Side-chain changes in a nanobody against a Rhodobacterales thioesterase

An aspartate stands out on the helical face of this thioesterase from Rhodobacterales, a negative charge among methionines, alanines, a valine and a phenylalanine. Beside that face lie the N-terminal strand and a loop that follows the helix. Structures and binding effects described here are model predictions, and experiments might show otherwise.

The target, possibly one domain of the enzyme, is: MRTYVQTWHCDEMGHMNVRHYLGMFDDAAFVLIAMIGHVTDDTYGWADVQHTLRYLQETPRGTAIVVTSELVKLGGKSMTVLHRMTDAATGDVLAEAETVTVYFDLKARKAAPIPDHFREALQAL

The starting nanobody is: QVQLVETGGGLVQPGGSLRLSCTASGFTFSEKPMTWYRQAPGKQRELVAVIAPGSGITNYTDSVRGRFTISRDNTKNMVYLQMNSLKPEDTAVYYCNVGGSNSWGQGTQVTVSS

Modelled complex:
Amino acid sequence: MRTYVQTWHCDEMGHMNVRHYLGMFDDAAFVLIAMIGHVTDDTYGWADVQHTLRYLQETPRGTAIVVTSELVKLGGKSMTVLHRMTDAATGDVLAEAETVTVYFDLKARKAAPIPDHFREALQAL
Amino acid sequence: QVQLVETGGGLVQPGGSLRLSCTASGFTFSEKPMTWYRQAPGKQRELVAVIAPGSGITNYTDSVRGRFTISRDNTKNMVYLQMNSLKPEDTAVYYCNVGGSNSWGQGTQVTVSS
């Protein structure tokens, strides 16, 4: 997954503000969930329950970045994904996010078993 | 209510290019991921490309990666699919969609044939 650091991402020193790292990792999670075939509706969703973020290098304005997502663990009701942001030109790791996300019954307001078709799609990554 | 209108399909020779457009309404476009799907005759609808609402991070199914480019214009509520190096297996009706919803437009036919 590729994007560019825009002016509105940056602080007054021309580096990406830390709030936008999480925003980009959240976007990468949306993309992952779409790629496994999740249909957004009123009955089930995916809810992030934990983020662990590491900020390894400053990201200047105009940097081409790549975000990769790797399945670390697949539980009965949850998944753990490592998102990694790299500089597309140098390959340097700029930031990482390890995210724990649960499959969530929106009506019952609790975690639910991940359906088999999503489990299969996640394992095929 | 969600409305999606796809345009830009047509007949093209292998190796050719097309640009698809989708006009979206009935939801807060800037807050939603947008997707392109395609459906060939006798096959299930399959995901082609996705674009996130904020950063514009994209992903593609492997068969189109490097050939197709999804983009969006939040000021016009439009999503696009630039299709290059088209192959006969790209022949399908193409649909845009909001976040994998169950609301569909009529789609636009892409035919790649010599």

Numbering runs sequentially along each chain, without an antibody scheme. The aspartate is target D27. Mutations are always in the binder, and each candidate is made from and compared with the baseline, the best design so far.

The first candidate is V50→L + S55→A + T58→W, all in CDR2. V50 rests on target V31, A34 and M35, S55 hydrogen-bonds to target T3 and D27, and T58 grazes the target's N-terminus. The modelled interface deteriorates sharply. No reliable pose emerges; added bulk and the missing hydroxyl are both plausible causes.

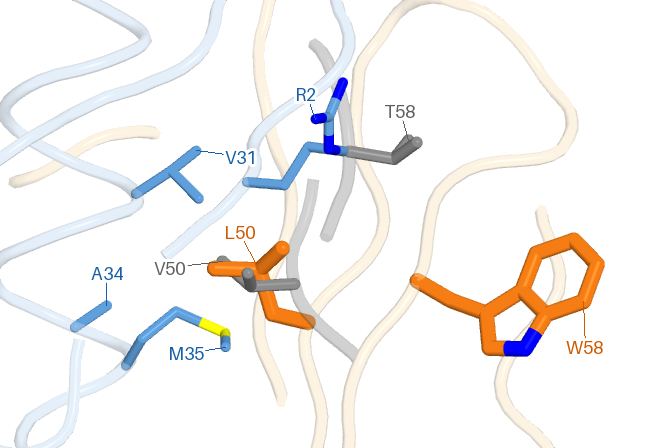
V50→L and T58→W near target R2, V31, A34 and M35, with old side chains gray, new ones orange and target residues blue. Each close-up shows one of several predicted models, with close polar atoms joined by dashes; the text goes by what most predictions agree on, which may be fewer bonds.

I57→M alters a CDR2 residue lying against target M1, T3, M24 and V67. It is predicted to strengthen binding and enters the baseline. Methionine keeps those partners and adds target D27, A28 and V31, while binder T58 gains a backbone hydrogen bond with target R2. A longer, unbranched side chain probably fits better between strand and helix.

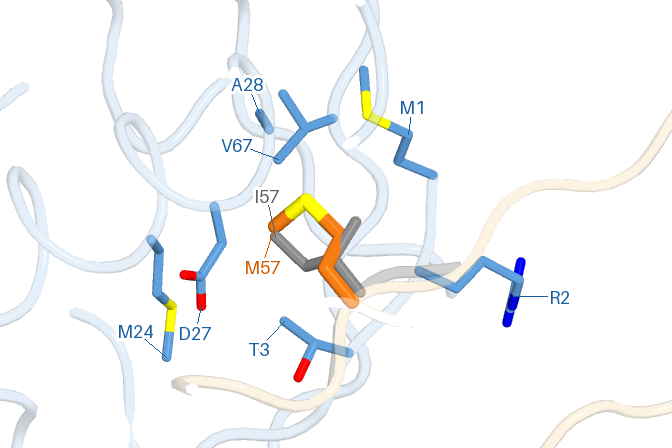
I57→M among target M1, T3, M24, D27, A28 and V67.

In P53→V + S55→R + G99→N, the bonding serine changes along with P53, which skims target D27, and CDR3's G99, which skims target T40. Predicted binding weakens greatly. The model cannot place this binder with confidence, so no contact identifies the cause.

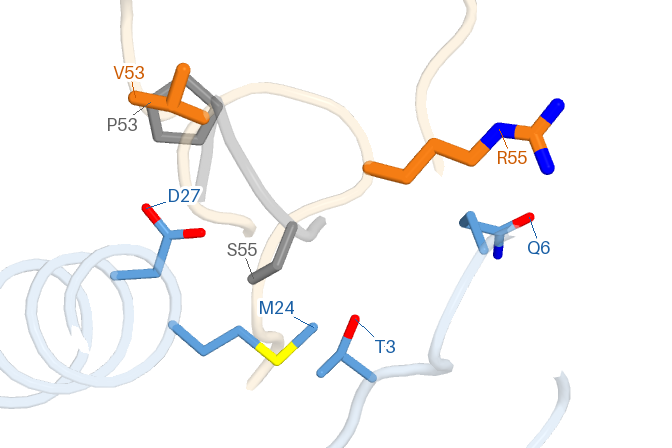
S55→R and P53→V, laid onto the earlier pose, near target T3, Q6, M24 and D27.

A52→G removes a CDR2 methyl group that sits against target D27. The modelled interface deteriorates. Glycine only brushes target V31, and although binder G54 gains a backbone hydrogen bond to D27, the methyl's close fit seems to be worth more.

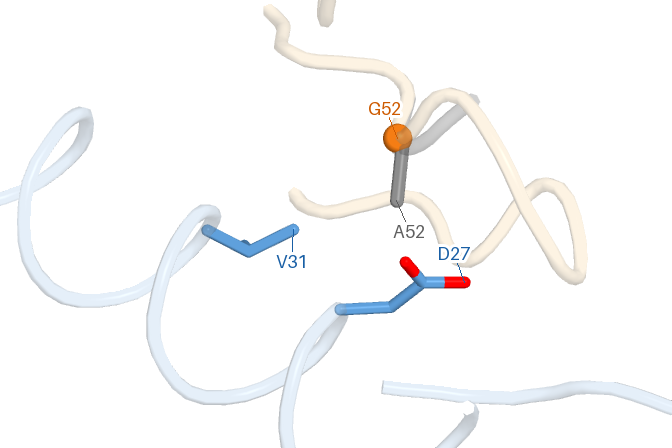
A52→G beside target D27 and V31.

G54→R + T58→S + G100→V replaces a glycine at the edge of target D27, the threonine bonded to target R2, and a CDR3 glycine loosely touching target V39, T40 and D41. The modelled interface improves, and all three are carried forward. R54 and S58 make only glancing contact, but V100 nestles among target F30, A34, H38 and V39 and pairs its backbone with T40. Binder N102 also reaches target V39. The valine is the likeliest contributor, though it is not tested alone.

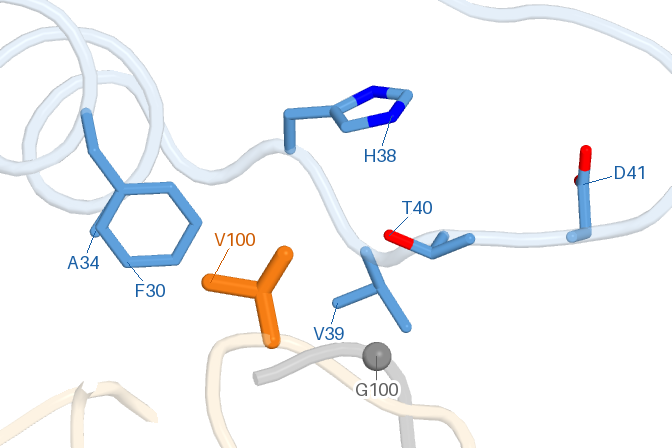
G100→V with target F30, A34, H38, V39, T40 and D41.

Next comes P33→F + V100→Y + N102→S. P33, in CDR1, lies against target F30, V100 fills its new niche, and N102 leans on target V39. The combination is predicted to weaken binding. F33 spans target D27 and F30, but Y100 touches only T40 and S102 has no lasting partner. Tyrosine may be too large for the niche.

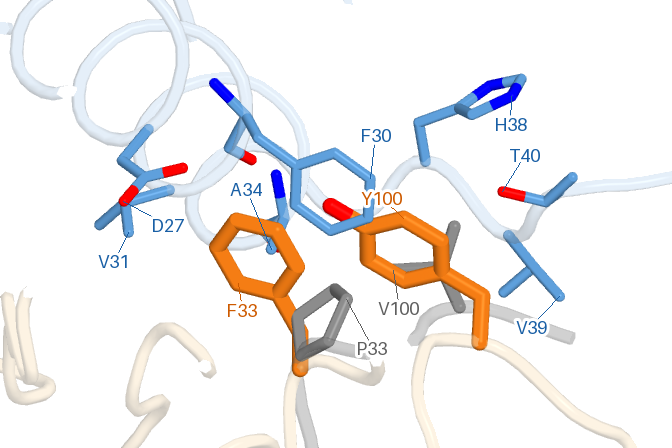
V100→Y and P33→F with target D27, F30, V31, A34, H38, V39 and T40.

A52→R puts a long cation in place of the methyl against target D27. The modelled interface deteriorates severely, and no trustworthy pose is found. Despite the complementary charge, there is probably too little room for arginine.

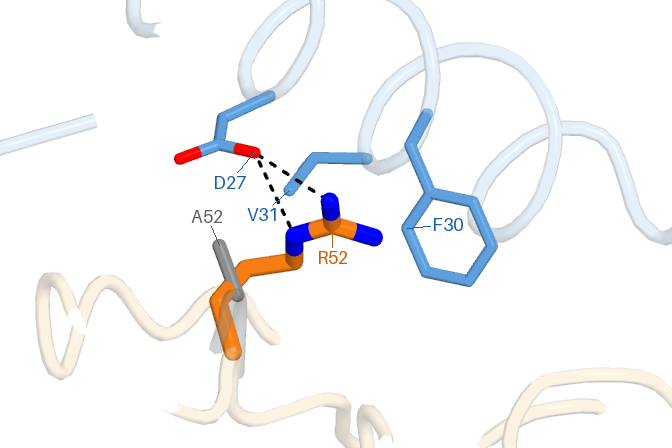
A52→R near target D27, F30 and V31.

P33→Y + S55→A + S58→N changes the proline on target F30, the serine bonded to target T3 and D27, and a serine just reaching target M1. Weaker binding is predicted. Y33 hydrogen-bonds to target D27 and N58 pairs its backbone with target R2, but A55 loses the serine's bonds, a loss that may outweigh both gains.

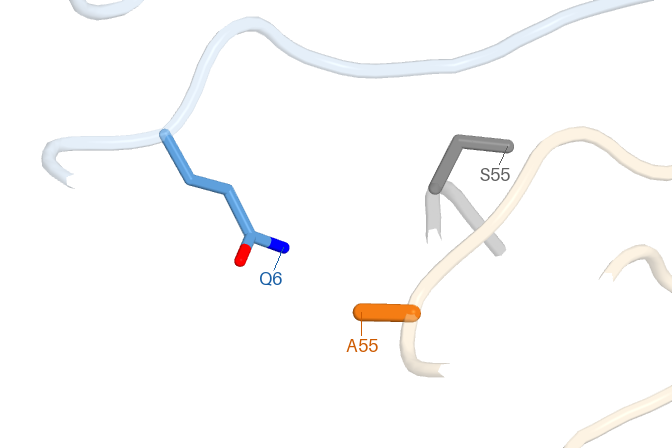
S55→A near target Q6, with the old binder laid onto the new pose.

A52→S + S55→H + G99→D alters the alanine and serine at target D27, plus a glycine now grazing target F30. Here the modelled interface deteriorates. S52 bonds to target D27, H55 reaches target W8, H9, G23 and M24, and D99 forms a backbone bond with target T40. However, binder L47 and V100 lose target A34, suggesting that the new contacts come at the expense of hydrophobic fit.

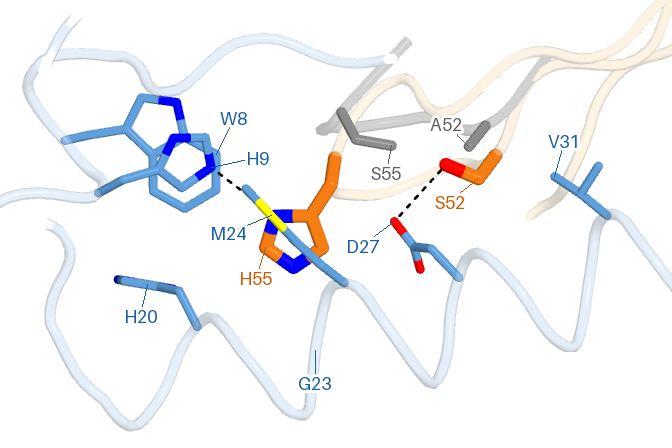
S55→H and A52→S with target W8, H9, G23, M24 and D27.

On its own, N102→S shortens the CDR3 residue resting on target V39. This is predicted to weaken binding. Serine merely brushes target T40, and binder L47 and V100 again lose target A34. In this baseline, asparagine may help seat the loop.

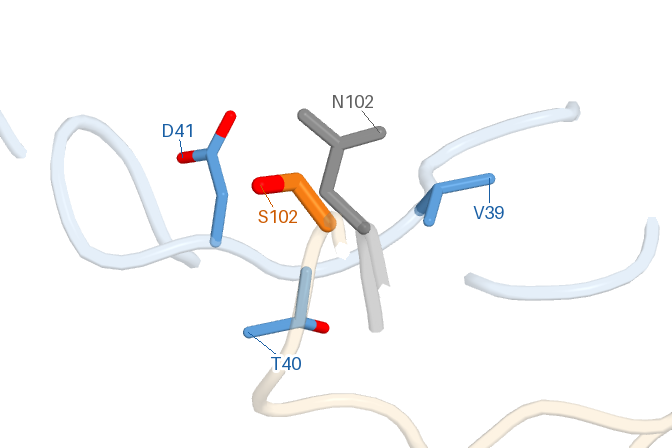
N102→S beside target V39, T40 and D41.

A52→D + R54→T + G56→D changes the alanine against target D27 and residues lightly touching target D27 and R2, respectively. The modelled interface deteriorates markedly. The binder shifts, with D52 and T54 meeting the target's N-terminal strand, D56 forming a salt bridge with target R2, and V50 leaving target F30 and V31. Repulsion between binder D52 and target D27 could drive the move.

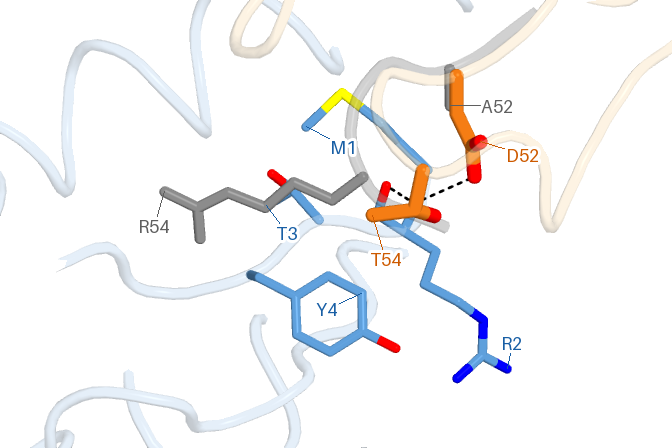
R54→T and A52→D near target M1, R2, T3 and Y4, with the old binder laid onto the new pose.

G56→K adds a side chain where CDR2 only skims target R2. Predicted binding weakens. Lysine finds no stable partner, so the contacts explain little; the turn may depend on glycine's flexibility.

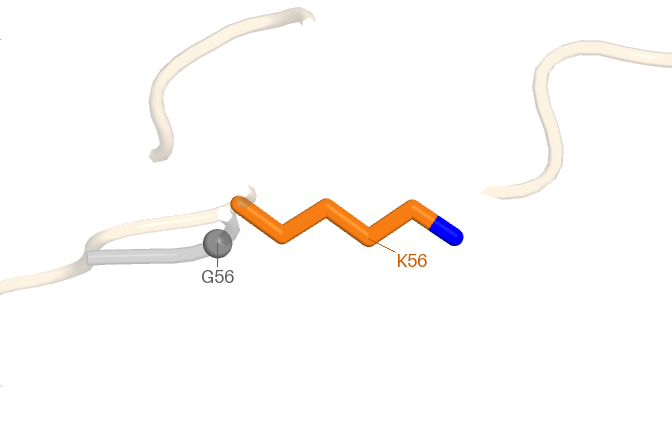
G56→K, with no target residue close enough to be drawn.

P33→N + G99→E + V100→Y replaces the binder residues around target F30, including the valine bonded to target T40. A large deterioration of the modelled interface follows. N33 still meets target F30 and E99 engages nothing consistently, while Y100 touches target H38 and T40 without the backbone bond. Poor fit of the tyrosine is again a plausible part of the cause.

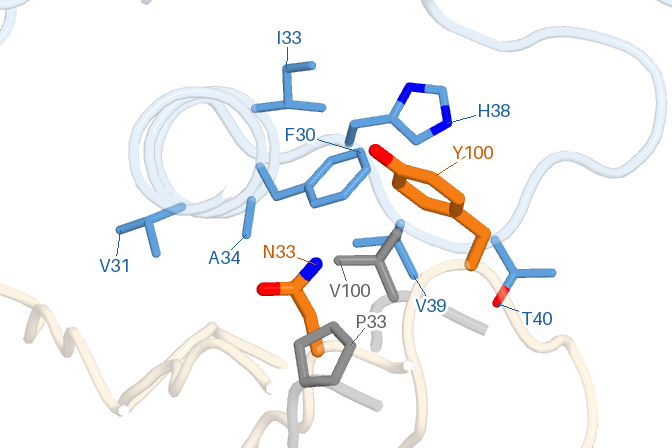
V100→Y and P33→N with target F30, V31, A34, H38, V39 and T40.

S55→R, now alone, replaces the serine hydrogen-bonded to target T3 and D27. It is predicted to weaken binding. Arginine forms a salt bridge with D27 and lies along target G23 and M24, but the pose moves, separating binder L47 from target A34 and binder V50 from target F30. The long side chain apparently fits only by displacing the binder.

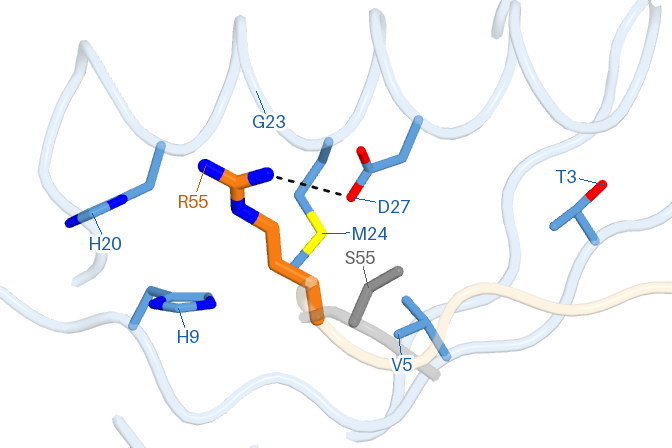
S55→R with target T3, H9, G23, M24 and D27.

P33→F + N102→S changes the residues against target F30 and V39, leaving V100 in place. The modelled interface improves, and the pair joins the baseline. F33 covers target D27 and F30, and M57 adds contact with target V5, although S55 loses its backbone bond to target T3. Since N102→S alone was unfavorable, the gain probably comes from the broad aromatic ring. The earlier candidate with this pair differed only by V100→Y, which singles out the tyrosine as its liability.

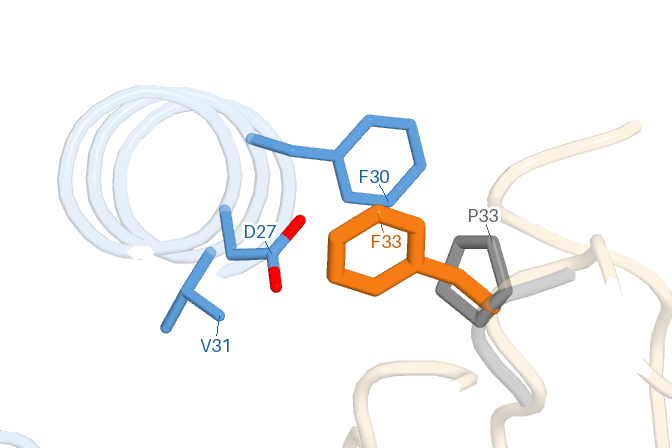
P33→F beside target D27, F30 and V31.

S101→R alters a CDR3 residue on the fringe of target V39 and T40. Predicted binding is essentially unchanged, and the baseline keeps serine. Arginine makes the same faint contacts, probably extending into solvent.

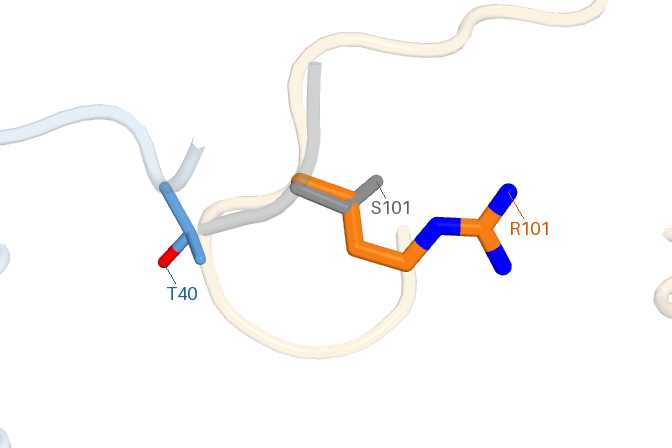
S101→R near target T40.

F33→K + S58→E replaces the ring over target D27 and F30 and a serine whose backbone now pairs with target Y4. The modelled interface deteriorates substantially. In a shifted pose, K33 meets target F30 and A34 without bridging to D27, and E58 loses the Y4 bond. Either new charge could be responsible.

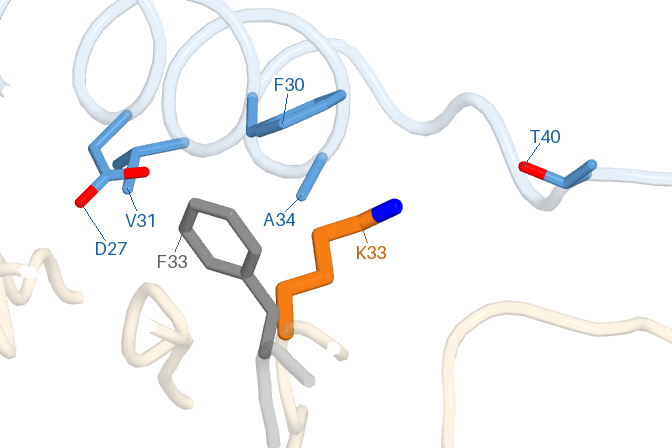
F33→K with target D27, F30, V31, A34 and T40.

S55→N + V100→R + S101→Y changes the serine bonded to target D27, the valine among target F30, A34, H38 and V39, and its peripheral neighbor. Much weaker binding is predicted. The model settles on no dependable pose, consistent with disturbing both CDR2 and CDR3, though the effects cannot be separated.

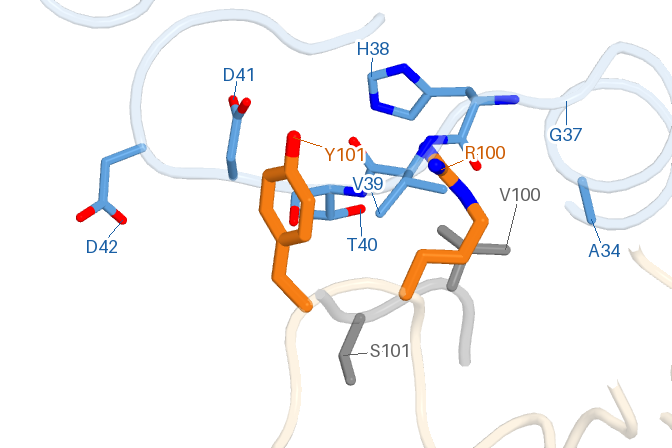
V100→R and S101→Y, laid onto the earlier pose, near target A34, H38, V39, T40 and D41.

The best design overall carries P33→F + G54→R + I57→M + T58→S + G100→V + N102→S. Its interface is confidently modelled, and it is predicted to bind far better than the starting nanobody.

Its sequence is: QVQLVETGGGLVQPGGSLRLSCTASGFTFSEKFMTWYRQAPGKQRELVAVIAPRSGMSNYTDSVRGRFTISRDNTKNMVYLQMNSLKPEDTAVYYCNVGVSSSWGQGTQVTVSS

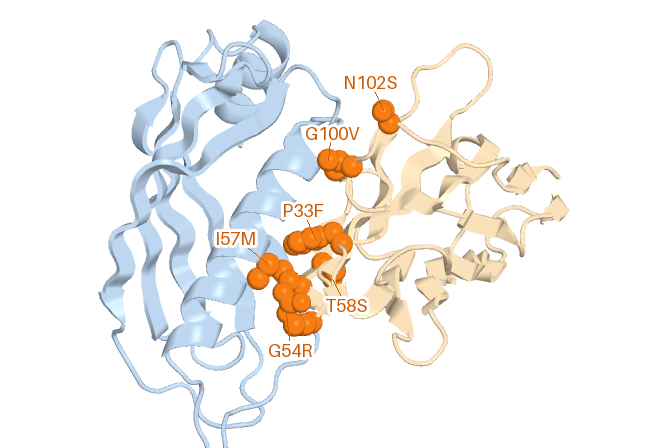
The final complex, with the target pale blue, the binder pale orange and side chains that differ from the start as orange spheres.

For this target, the predictions favor close hydrophobic fit with a few well-placed hydrogen bonds. Target D27 is best met by a small alanine at binder position 52, a serine hydroxyl at 55 and a phenylalanine at 33 that also covers target F30. A flexible methionine at 57 suits the space between target T3, V5, M24, A28 and V31, and a compact valine at 100 suits the niche formed by target F30, A34, H38 and V39. Binder L47, V50 and N59 cover the helix around target V31, A34 and M35, while S58 and N59 hydrogen-bond to the N-terminal strand.

The predictions argue against arginine at 52 or 55, however inviting the target's negative charge appears, and against glycine at 52, lysine at 56 or tyrosine at 100. Position 101 tolerates arginine without benefit. New polar contacts are not expected to help when they pull the binder from its seat on the helix.